A tryptophan on one helix of the target, a MIP18 family-like domain-containing protein from Pseudomonadota, marks the site where both chains of this antibody Fv meet it. Every structure and outcome here is a computed prediction; nothing was measured in an assay.

Target: MIRAEAMSEPENATVCDSIRDALRMIIDPELGRNIVDLGLIYDVSVEDGGIAHVTMTTTTKGCPASEYLKEAVRNCVWYVPGVEYAEVRLTYEPAWTPDMMAG

Starting design: VH: DVQLVESGGGLVQPGGSRKLSCAASGFPFIYFDMHWVRQAPEKGLEWVAYIMFLLNKKYYADTVKGRFTISRDNPKNTLFLQMTSLRSEDTAMYYCARFHYPYTTYEGDGAVWGAGTTVTVSS VL: DIQLTQSPASLAVSLGQRVTISCRASESVTAKRKIFMQWYQQKPGQPPKLLIYAASNLASGVPARFSGSGSGTDFSLNIHPVEEDDIAMYFCQQTVKNPYTFGGGTKLEIK

Predicted starting complex, target first:
């Protein structure tokens, strides 16, 4: 019915796992890898009422592109089945380092 | 400055084809759903198609389904509308648009529309 | 498909008066506690300009004499006081369900 229908519903994953899976679709244009594998997603939780909380960072502090990425994350999470609201927090504590990347 | 600039319109015969382009600037294009909306002369607005930033999923109005294809080239910040099997009813000003959605919290963003490009289908 | 019925189709008012434009949706435009109803202004020869999003939120740079209200299926755009610059077409739009649709438009003139 709504734009959230554009994403398939995960069959056996928790809502938090579904959020992480969806966030892998967002690619950092500078590094060419998804933001989960880059280690840019510090935490994902969901509270009663379907309120998702995502804590994230960026590779470069304080640039205007960071706010656009934050909104891309919010829009992506808003599409996930089981999510009623998405609260996204941008932090640089700890500052991101390349060691945070998967693999 | 956030800007959308359409091109590729013109006169075309019925049954013909035309590919519209929309050049985007001033924002990170890859993070936005993009839309085509048309307006026939002296008529209202008709939504035509959009392509999501996620998975590049595409949606079409029934009036163009099977004849029009929306696509995007993210490295070039360009949106396309490939039109085929054109009919006189497709005559319109075609707008490229970025919509503002109720769940967006980013301040300073409104809807962004281009000035449009005209397609005229005439025998 | 969600039909949006605007009324009136046209009207002419004196400067300083109040205008109310109605938009009725054939089904609810609410999802996940958000209202997916927008209002646009379109002046002759120009693309549409967003006035109101989520039924009642004023878009950036839009004068406070514009306001929106409504819920469920019934929505209104209000202009008070009407100024010369408001001569335009006005459209409602739903983005809750594909295909997205617009109302048929309302032409506002100053008499």
């Amino acid at each position: 019915m709504i734009r959230a229908e554009a994403m398939s519903e995960p069959e056996n994953a928790t809502v938090c796992d579904s959020i992480r899976d969806a966030l892998r679709m967002i690619i950092d244009p500078e590094l060419g890898r998804n933001i989960v594998d880059l280690g840019l997603i510090y935490d994902v939780s969901v509270e009663d009422g379907g309120i998702a909380h995502v804590t994230m960072t960026t590779t470069t502090k304080g640039c205007p592109a960071s706010e656009y990425l934050k909104e891309a994350v919010r829009n992506c999470v808003w599409y996930v089945p089981g999510v009623e609201y998405a609260e996204v927090r941008l932090t640089y504590e700890p500052a991101w380092t390349p060691d945070m990347m998967a693999g | 400055d956030v800007q959308l600039v359409e091109s590729g319109g013109g006169l075309v015969q019925p049954g013909g084809s035309r590919k519209l382009s929309c050049a985007a600037s001033g924002f990170p294009f890859i993070y936005f759903d993009m839309h085509w909306v048309r307006q026939a002369p002296e008529k209202g607005l008709e939504w035509v198609a959009y392509i999501m930033f996620l998975l590049n999923k595409k949606y079409y109005a029934d009036t163009v389904k099977g004849r029009f294809t929306i696509s995007r080239d993210n490295p070039k910040n360009t949106l396309f509308l490939q039109m085929t099997s054109l009919r006189s009813e497709d005559t319109a000003m075609y707008y490229c648009a970025r919509f503002h959605y109720p769940y967006t919290t980013y301040e300073g963003d409104g809807a962004v529309w281009g000035a449009g490009t005209t397609v005229t289908v005439s025998s | 498909d969600i039909q949006l019925t605007q009324s009136p189709a046209s009207l002419a008012v004196s400067l300083g008066q109040r205008v109310t434009i109605s938009c009725r949706a054939s089904e609810s435009v609410t999802a996940k506690r958000k209202i997916f109803m927008q209002w646009y202004q379109q002046k002759p020869g120009q693309p549409p300009k967003l006035l109101i999003y989520a039924a009642s939120n004023l878009a950036s740079g839009v004068p406070a004499r514009f306001s929106g209200s409504g819920s469920g299926t019934d929505f209104s755009l209000n202009i008070h006081p009407v100024e010369e610059d408001d001569i335009a077409m006005y459209f409602c739009q739903q983005t809750v369900k594909n295909p997205y649709t617009f109302g048929g438009g309302t032409k506002l003139e100053i008499k």

Binder residues carry H: or L: and are numbered sequentially along each chain; unprefixed residues are the target's. The tryptophan, Trp78, lies against H:Tyr103, L:Lys32 and L:Phe36. CDR-H1 covers Tyr68, and its H:Asp33 forms a salt bridge with Arg3. Each step is compared with the incumbent, the best design so far.

Step 1 combines H:p.Phe53Trp, H:p.Lys57Val, H:p.Thr104Leu and H:p.Tyr106Asn, for a large predicted loss. H:Phe53 in CDR-H2 had rested on Asn75, and H:Tyr106 in CDR-H3 on Glu67, Tyr68 and Glu71; the other positions made little or no contact. The variant cannot be placed reliably, so the cause stays open.

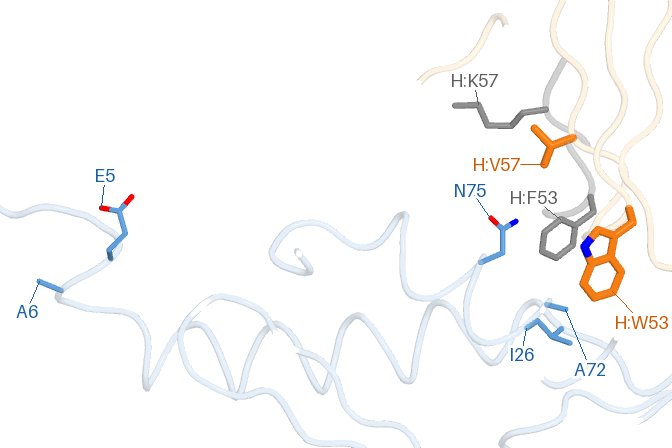
H:p.Phe53Trp and H:p.Lys57Val near Ala6, Ile26 and Asn75, with old side chains gray, new ones orange and target residues blue. Dashes in these pictures mark polar contacts in a single prediction; the description keeps to bonds found in a majority of the models.

Step 2, with H:p.Leu54Ser, H:p.Thr104Ser and H:p.Asp109Asn, brings no predicted change. The smaller H:Ser54 keeps Cys76 but leaves Met25, and H:Asn109 only grazes the target. As the pose shifts, H:Ser104 gains a hydrogen bond to Glu71 while H:Thr105 loses its bonding there, perhaps an even trade.

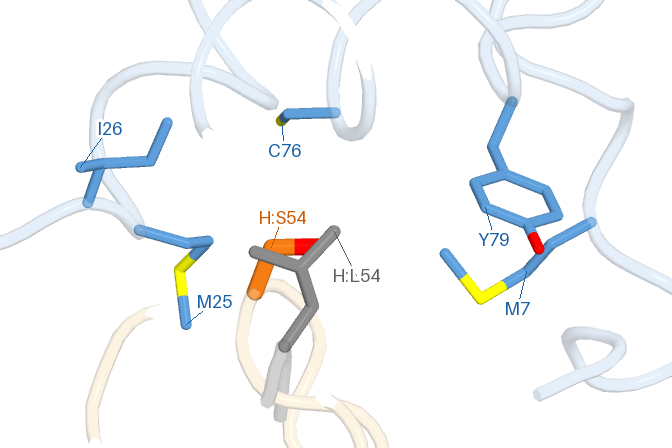
H:p.Leu54Ser beside Met25, Ile26 and Cys76.

Step 3 tries H:p.Ile30Met, H:p.Gly108Leu and L:p.Ala31Asn, and the result is a predicted loss. Each new side chain finds packing: methionine on Ile27 and Pro29, leucine on Glu67, Tyr68 and Glu71, asparagine on Trp78. But the binder moves, H:Tyr103 stops packing against Asn75 and Trp78, and H:Met52 leaves Tyr79, which may outweigh the additions.

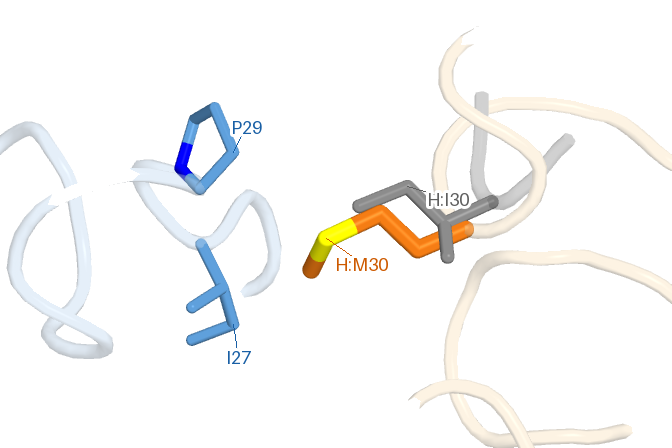
H:p.Ile30Met next to Ile27 and Pro29.

In step 4, H:p.Ile30Lys, H:p.Met52Glu, H:p.Tyr101Gln and L:p.Arg33Ala give a large predicted loss. H:Met52 had lain against Tyr79 and H:Tyr101 against Arg3, while the other two were peripheral. Burying a charge in place of methionine could be costly, but without a dependable pose that is conjecture.

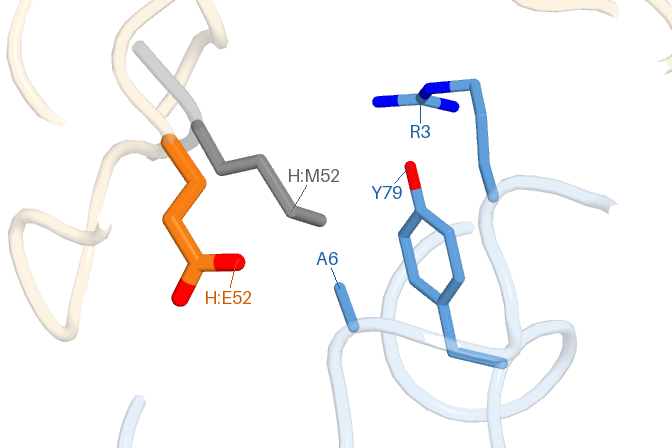
H:p.Met52Glu near Arg3, Ala6 and Tyr79, with the variant laid onto the earlier pose.

Step 5 introduces H:p.Gly26Tyr, H:p.Leu55Asp and L:p.Arg33Phe, with the prediction essentially unchanged. Neither new ring settles on the target, and aspartate merely brushes Met25, where leucine had packed. The pose shifts and H:Thr105 again lets go of Glu71, suggesting that these contacts are dispensable.

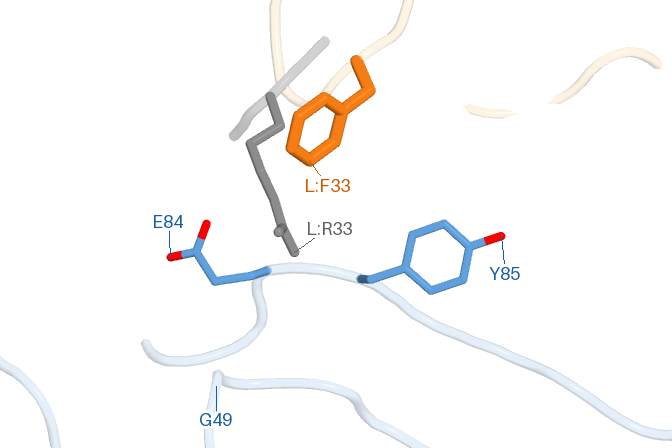
L:p.Arg33Phe with Gly49, Glu84 and Tyr85.

Step 6 makes H:p.Asp33Glu, L:p.Lys97Arg and L:p.Tyr100Leu: a predicted loss. The longer acid keeps the Arg3 salt bridge and adds a hydrogen bond to Tyr79. In CDR-L3, leucine packs on Arg3, which tyrosine only skimmed, and arginine stays marginal. H:Leu54 trades Cys76 for Ile26. These contacts do not explain the loss.

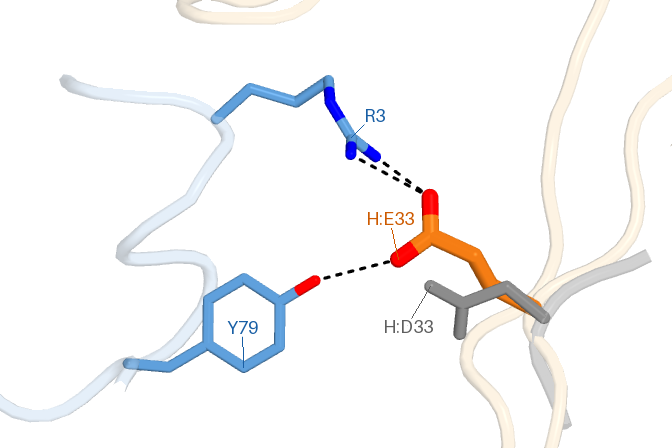
H:p.Asp33Glu with Arg3 and Tyr79.

Step 7, comprising H:p.Leu54Phe, H:p.Thr105Ile, L:p.Arg33Leu and L:p.Val96Gly, is neutral in the prediction. Phenylalanine adds Tyr79 to leucine's partners, Met25 and Cys76. Isoleucine, lacking a hydroxyl, gives up threonine's hold on Glu71 and Arg74, and neither new light-chain residue engages. The effects may cancel.

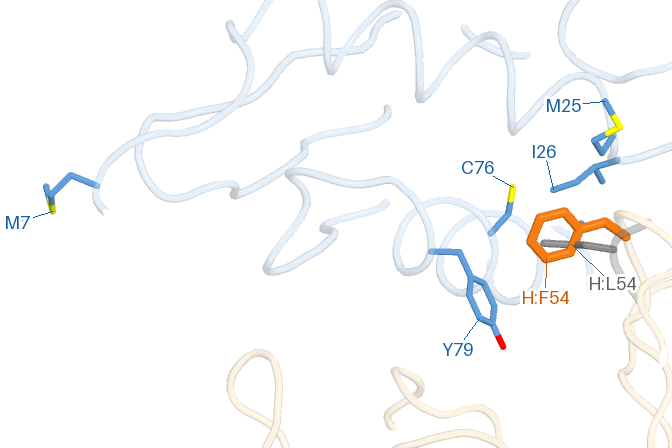
H:p.Leu54Phe among Met25, Cys76 and Tyr79.

Step 8 alters CDR-H3 with H:p.Tyr101Leu, H:p.Thr104Ser and H:p.Thr105Asp, and yields neither predicted gain nor loss. Leucine drops the packing on Arg3, serine takes over hydrogen bonding to Glu71, and aspartate pairs with Arg74. A salt bridge at the loop's tip may earn little, since water competes for both charges.

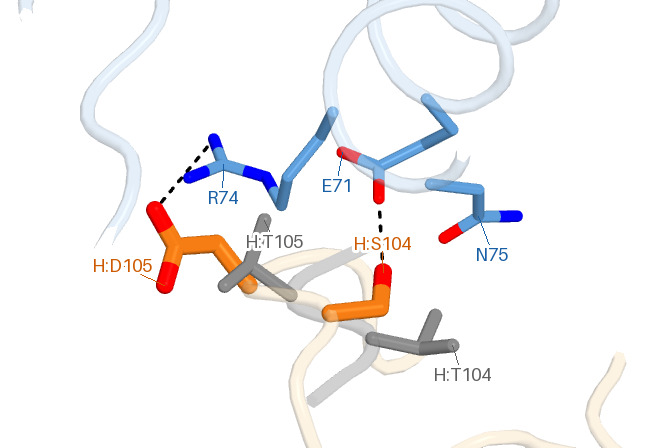
H:p.Thr105Asp and H:p.Thr104Ser facing Glu71, Arg74 and Asn75.

Step 9 applies H:p.Tyr106Ser, H:p.Gly108Leu and H:p.Asp109Asn, for a predicted gain. Serine retains only Glu71 of the tyrosine's partners, and leucine, where glycine had no steady contact, takes over Glu67 and Tyr68. Asparagine hydrogen-bonds to Glu71 as H:Thr105 releases it. Plausibly the serine makes room for the leucine, and an amide suits this acidic helix better than a carboxylate. The variant becomes the incumbent.

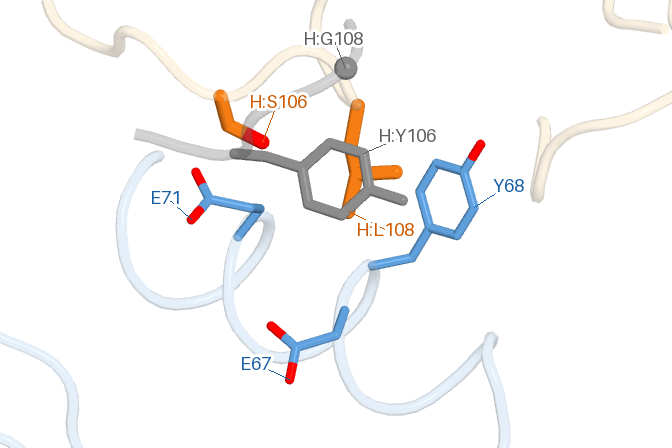
H:p.Tyr106Ser and H:p.Gly108Leu against Glu67, Tyr68 and Glu71.

Step 10 brings together H:p.Ile30Met, H:p.Leu54Ser and L:p.Ala31Asn, at a large predicted loss. Methionine again reaches Ile27 and Pro29, and asparagine Trp78, while serine keeps Met25 but sheds Met7 and Cys76. The pose shifts and the H:Asp33 salt bridge to Arg3 breaks, a likely cost. As in step 3, L:Asn31 accompanies a displaced binder, though it is never tested alone.

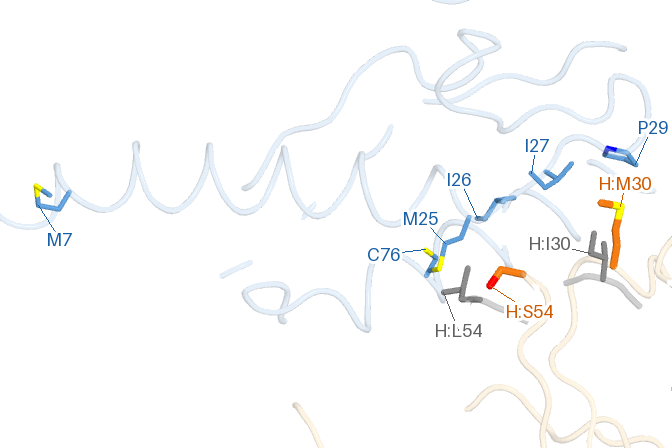
H:p.Leu54Ser and H:p.Ile30Met with Met25, Ile27, Pro29 and Cys76.

Step 11 joins H:p.Ile30Met, H:p.Leu55Gly and H:p.Tyr101Pro, and produces a large predicted gain. Methionine packs on Ile27, which isoleucine hardly reached. Glycine abandons Met25, and proline gives up Arg3 and Asn75, only brushing Tyr79. Meanwhile H:Tyr50 and the framework's H:Trp47 close on Ile2, and H:Met52 on Met7. Removing bulk may let the target's N-terminal helix nestle in, and proline may stiffen CDR-H3. All three swaps carry forward.

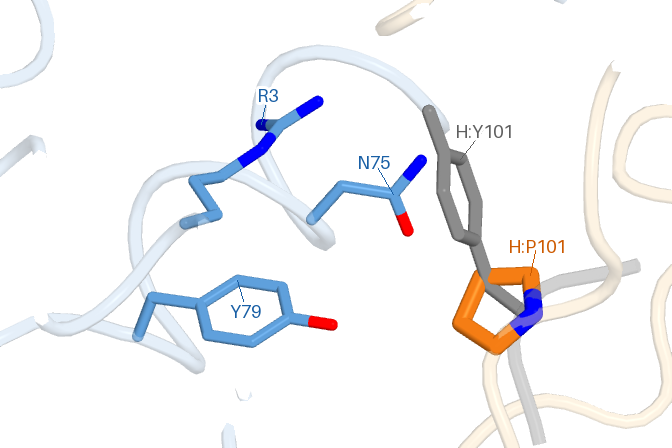
H:p.Tyr101Pro near Arg3, Asn75 and Tyr79.

Step 12 tests H:p.Phe32Leu, H:p.Tyr50Leu, H:p.Tyr59Trp and H:p.Ser106Lys; the outcome is a predicted loss. H:Leu32 still meets Tyr68, and lysine trades Glu71 for a salt bridge with Glu67. In a shifted pose, however, H:Leu50 and H:Trp47 lose Ile2, H:Trp59 leaves the N-terminal helix for Tyr79, and the Arg3 bridge opens. The new ion pair apparently cannot pay for releasing that helix.

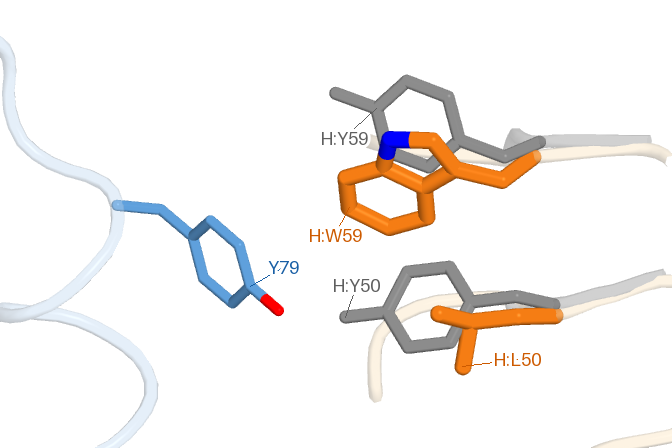
H:p.Tyr59Trp and H:p.Tyr50Leu with Tyr79, the old binder laid onto the new pose.

With H:p.Leu54Ser, H:p.Tyr103Phe, H:p.Thr104Ser and H:p.Thr105Asp, step 13 delivers a predicted gain. Phenylalanine gives up the hydrogen bond to Asn75 but keeps the packing on Asn75, Trp78 and Tyr79, so the hydroxyl seems unnecessary. H:Ser54 loosens from Met25, H:Ser104 remains marginal, and H:Asp105 finds no steady partner. The benefit may be indirect, since H:Met30 adds Pro29 and L:Tyr100 bonds to the Met1 backbone. This is the new incumbent.

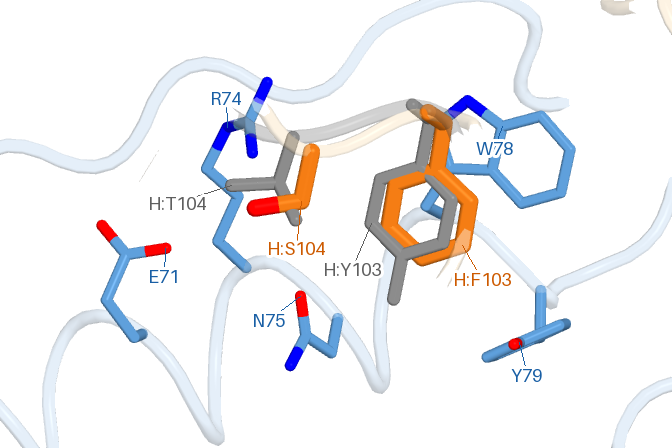
H:p.Tyr103Phe and H:p.Thr104Ser along Glu71, Asn75, Trp78 and Tyr79.

Step 14 substitutes H:p.Phe103Arg, L:p.Asn98Val and L:p.Tyr100Met, incurring a large predicted loss. Arginine hydrogen-bonds to Asn75 but loses Tyr79 and brings positive charge close to Arg74. Valine and methionine still touch Ile2, yet the hydrogen bonds from these positions to Met1, Ile2 and Glu5 vanish. Repulsion and a looser N-terminus could both contribute.

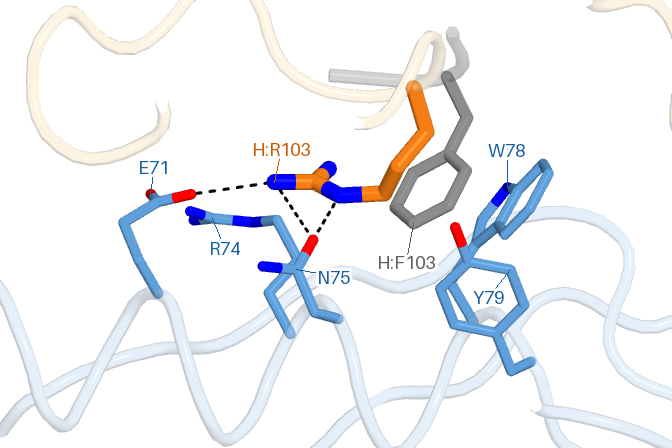
H:p.Phe103Arg near Arg74, Asn75, Trp78 and Tyr79.

Step 15 makes H:p.Phe53Met, H:p.Ser106Ala and H:p.Asn109Phe, for a large predicted loss. Methionine scarcely reaches Met25 and Ile26, where the ring had packed while also meeting Arg3. Alanine loses Glu71, and H:Phe109 packs on Tyr68 and Glu71 but cannot replace the amide's hydrogen bonds to Glu71 and Asn75. Contacts with Ile2 and Ala6 also slip. Greasiness alone seems a poor substitute for shape and polar pairing.

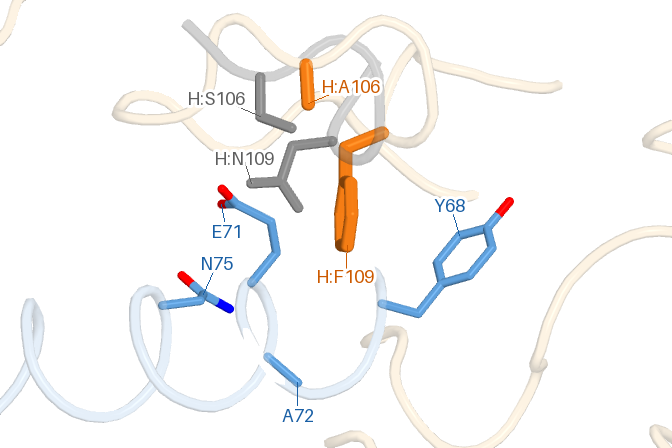
H:p.Asn109Phe and H:p.Ser106Ala by Tyr68, Glu71 and Asn75.

The best design is that of step 13, which includes the swaps of steps 9 and 11 and leaves the light chain untouched. It shows a large predicted gain over the start, with a confidently modelled interface.

Final design: VH: DVQLVESGGGLVQPGGSRKLSCAASGFPFMYFDMHWVRQAPEKGLEWVAYIMFSGNKKYYADTVKGRFTISRDNPKNTLFLQMTSLRSEDTAMYYCARFHPPFSDSELNGAVWGAGTTVTVSS VL: DIQLTQSPASLAVSLGQRVTISCRASESVTAKRKIFMQWYQQKPGQPPKLLIYAASNLASGVPARFSGSGSGTDFSLNIHPVEEDDIAMYFCQQTVKNPYTFGGGTKLEIK

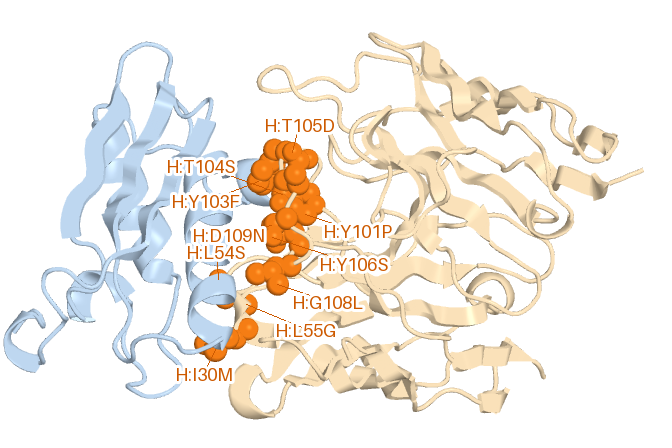
The final complex, target pale blue and binder pale orange, with side chains that differ from the start as orange spheres.

Because the swaps came in groups, individual preferences are inferences. The predictions favor a binder that encloses the target's N-terminus: aromatics at H:47, H:50 and H:59 around Ile2, L:Tyr100 bonding to the backbone, and H:Asp33 paired with Arg3. They favor hydrophobic cover from H:Met52 and H:Phe53 over Met25, and from CDR-H1 over Ile27 and Tyr68. Along the Trp78 helix they favor an uncharged ring at H:103, leucine at H:108 beside a small H:106, and an amide at H:109 for Glu71 and Asn75, with L:Lys32 bonding to the backbone at the helix's end. Compact residues do well at H:55 and H:101. They disfavor positive charge near Arg74, replacing H:Phe53, and extra contacts bought at the price of the Ile2 packing or the Arg3 salt bridge.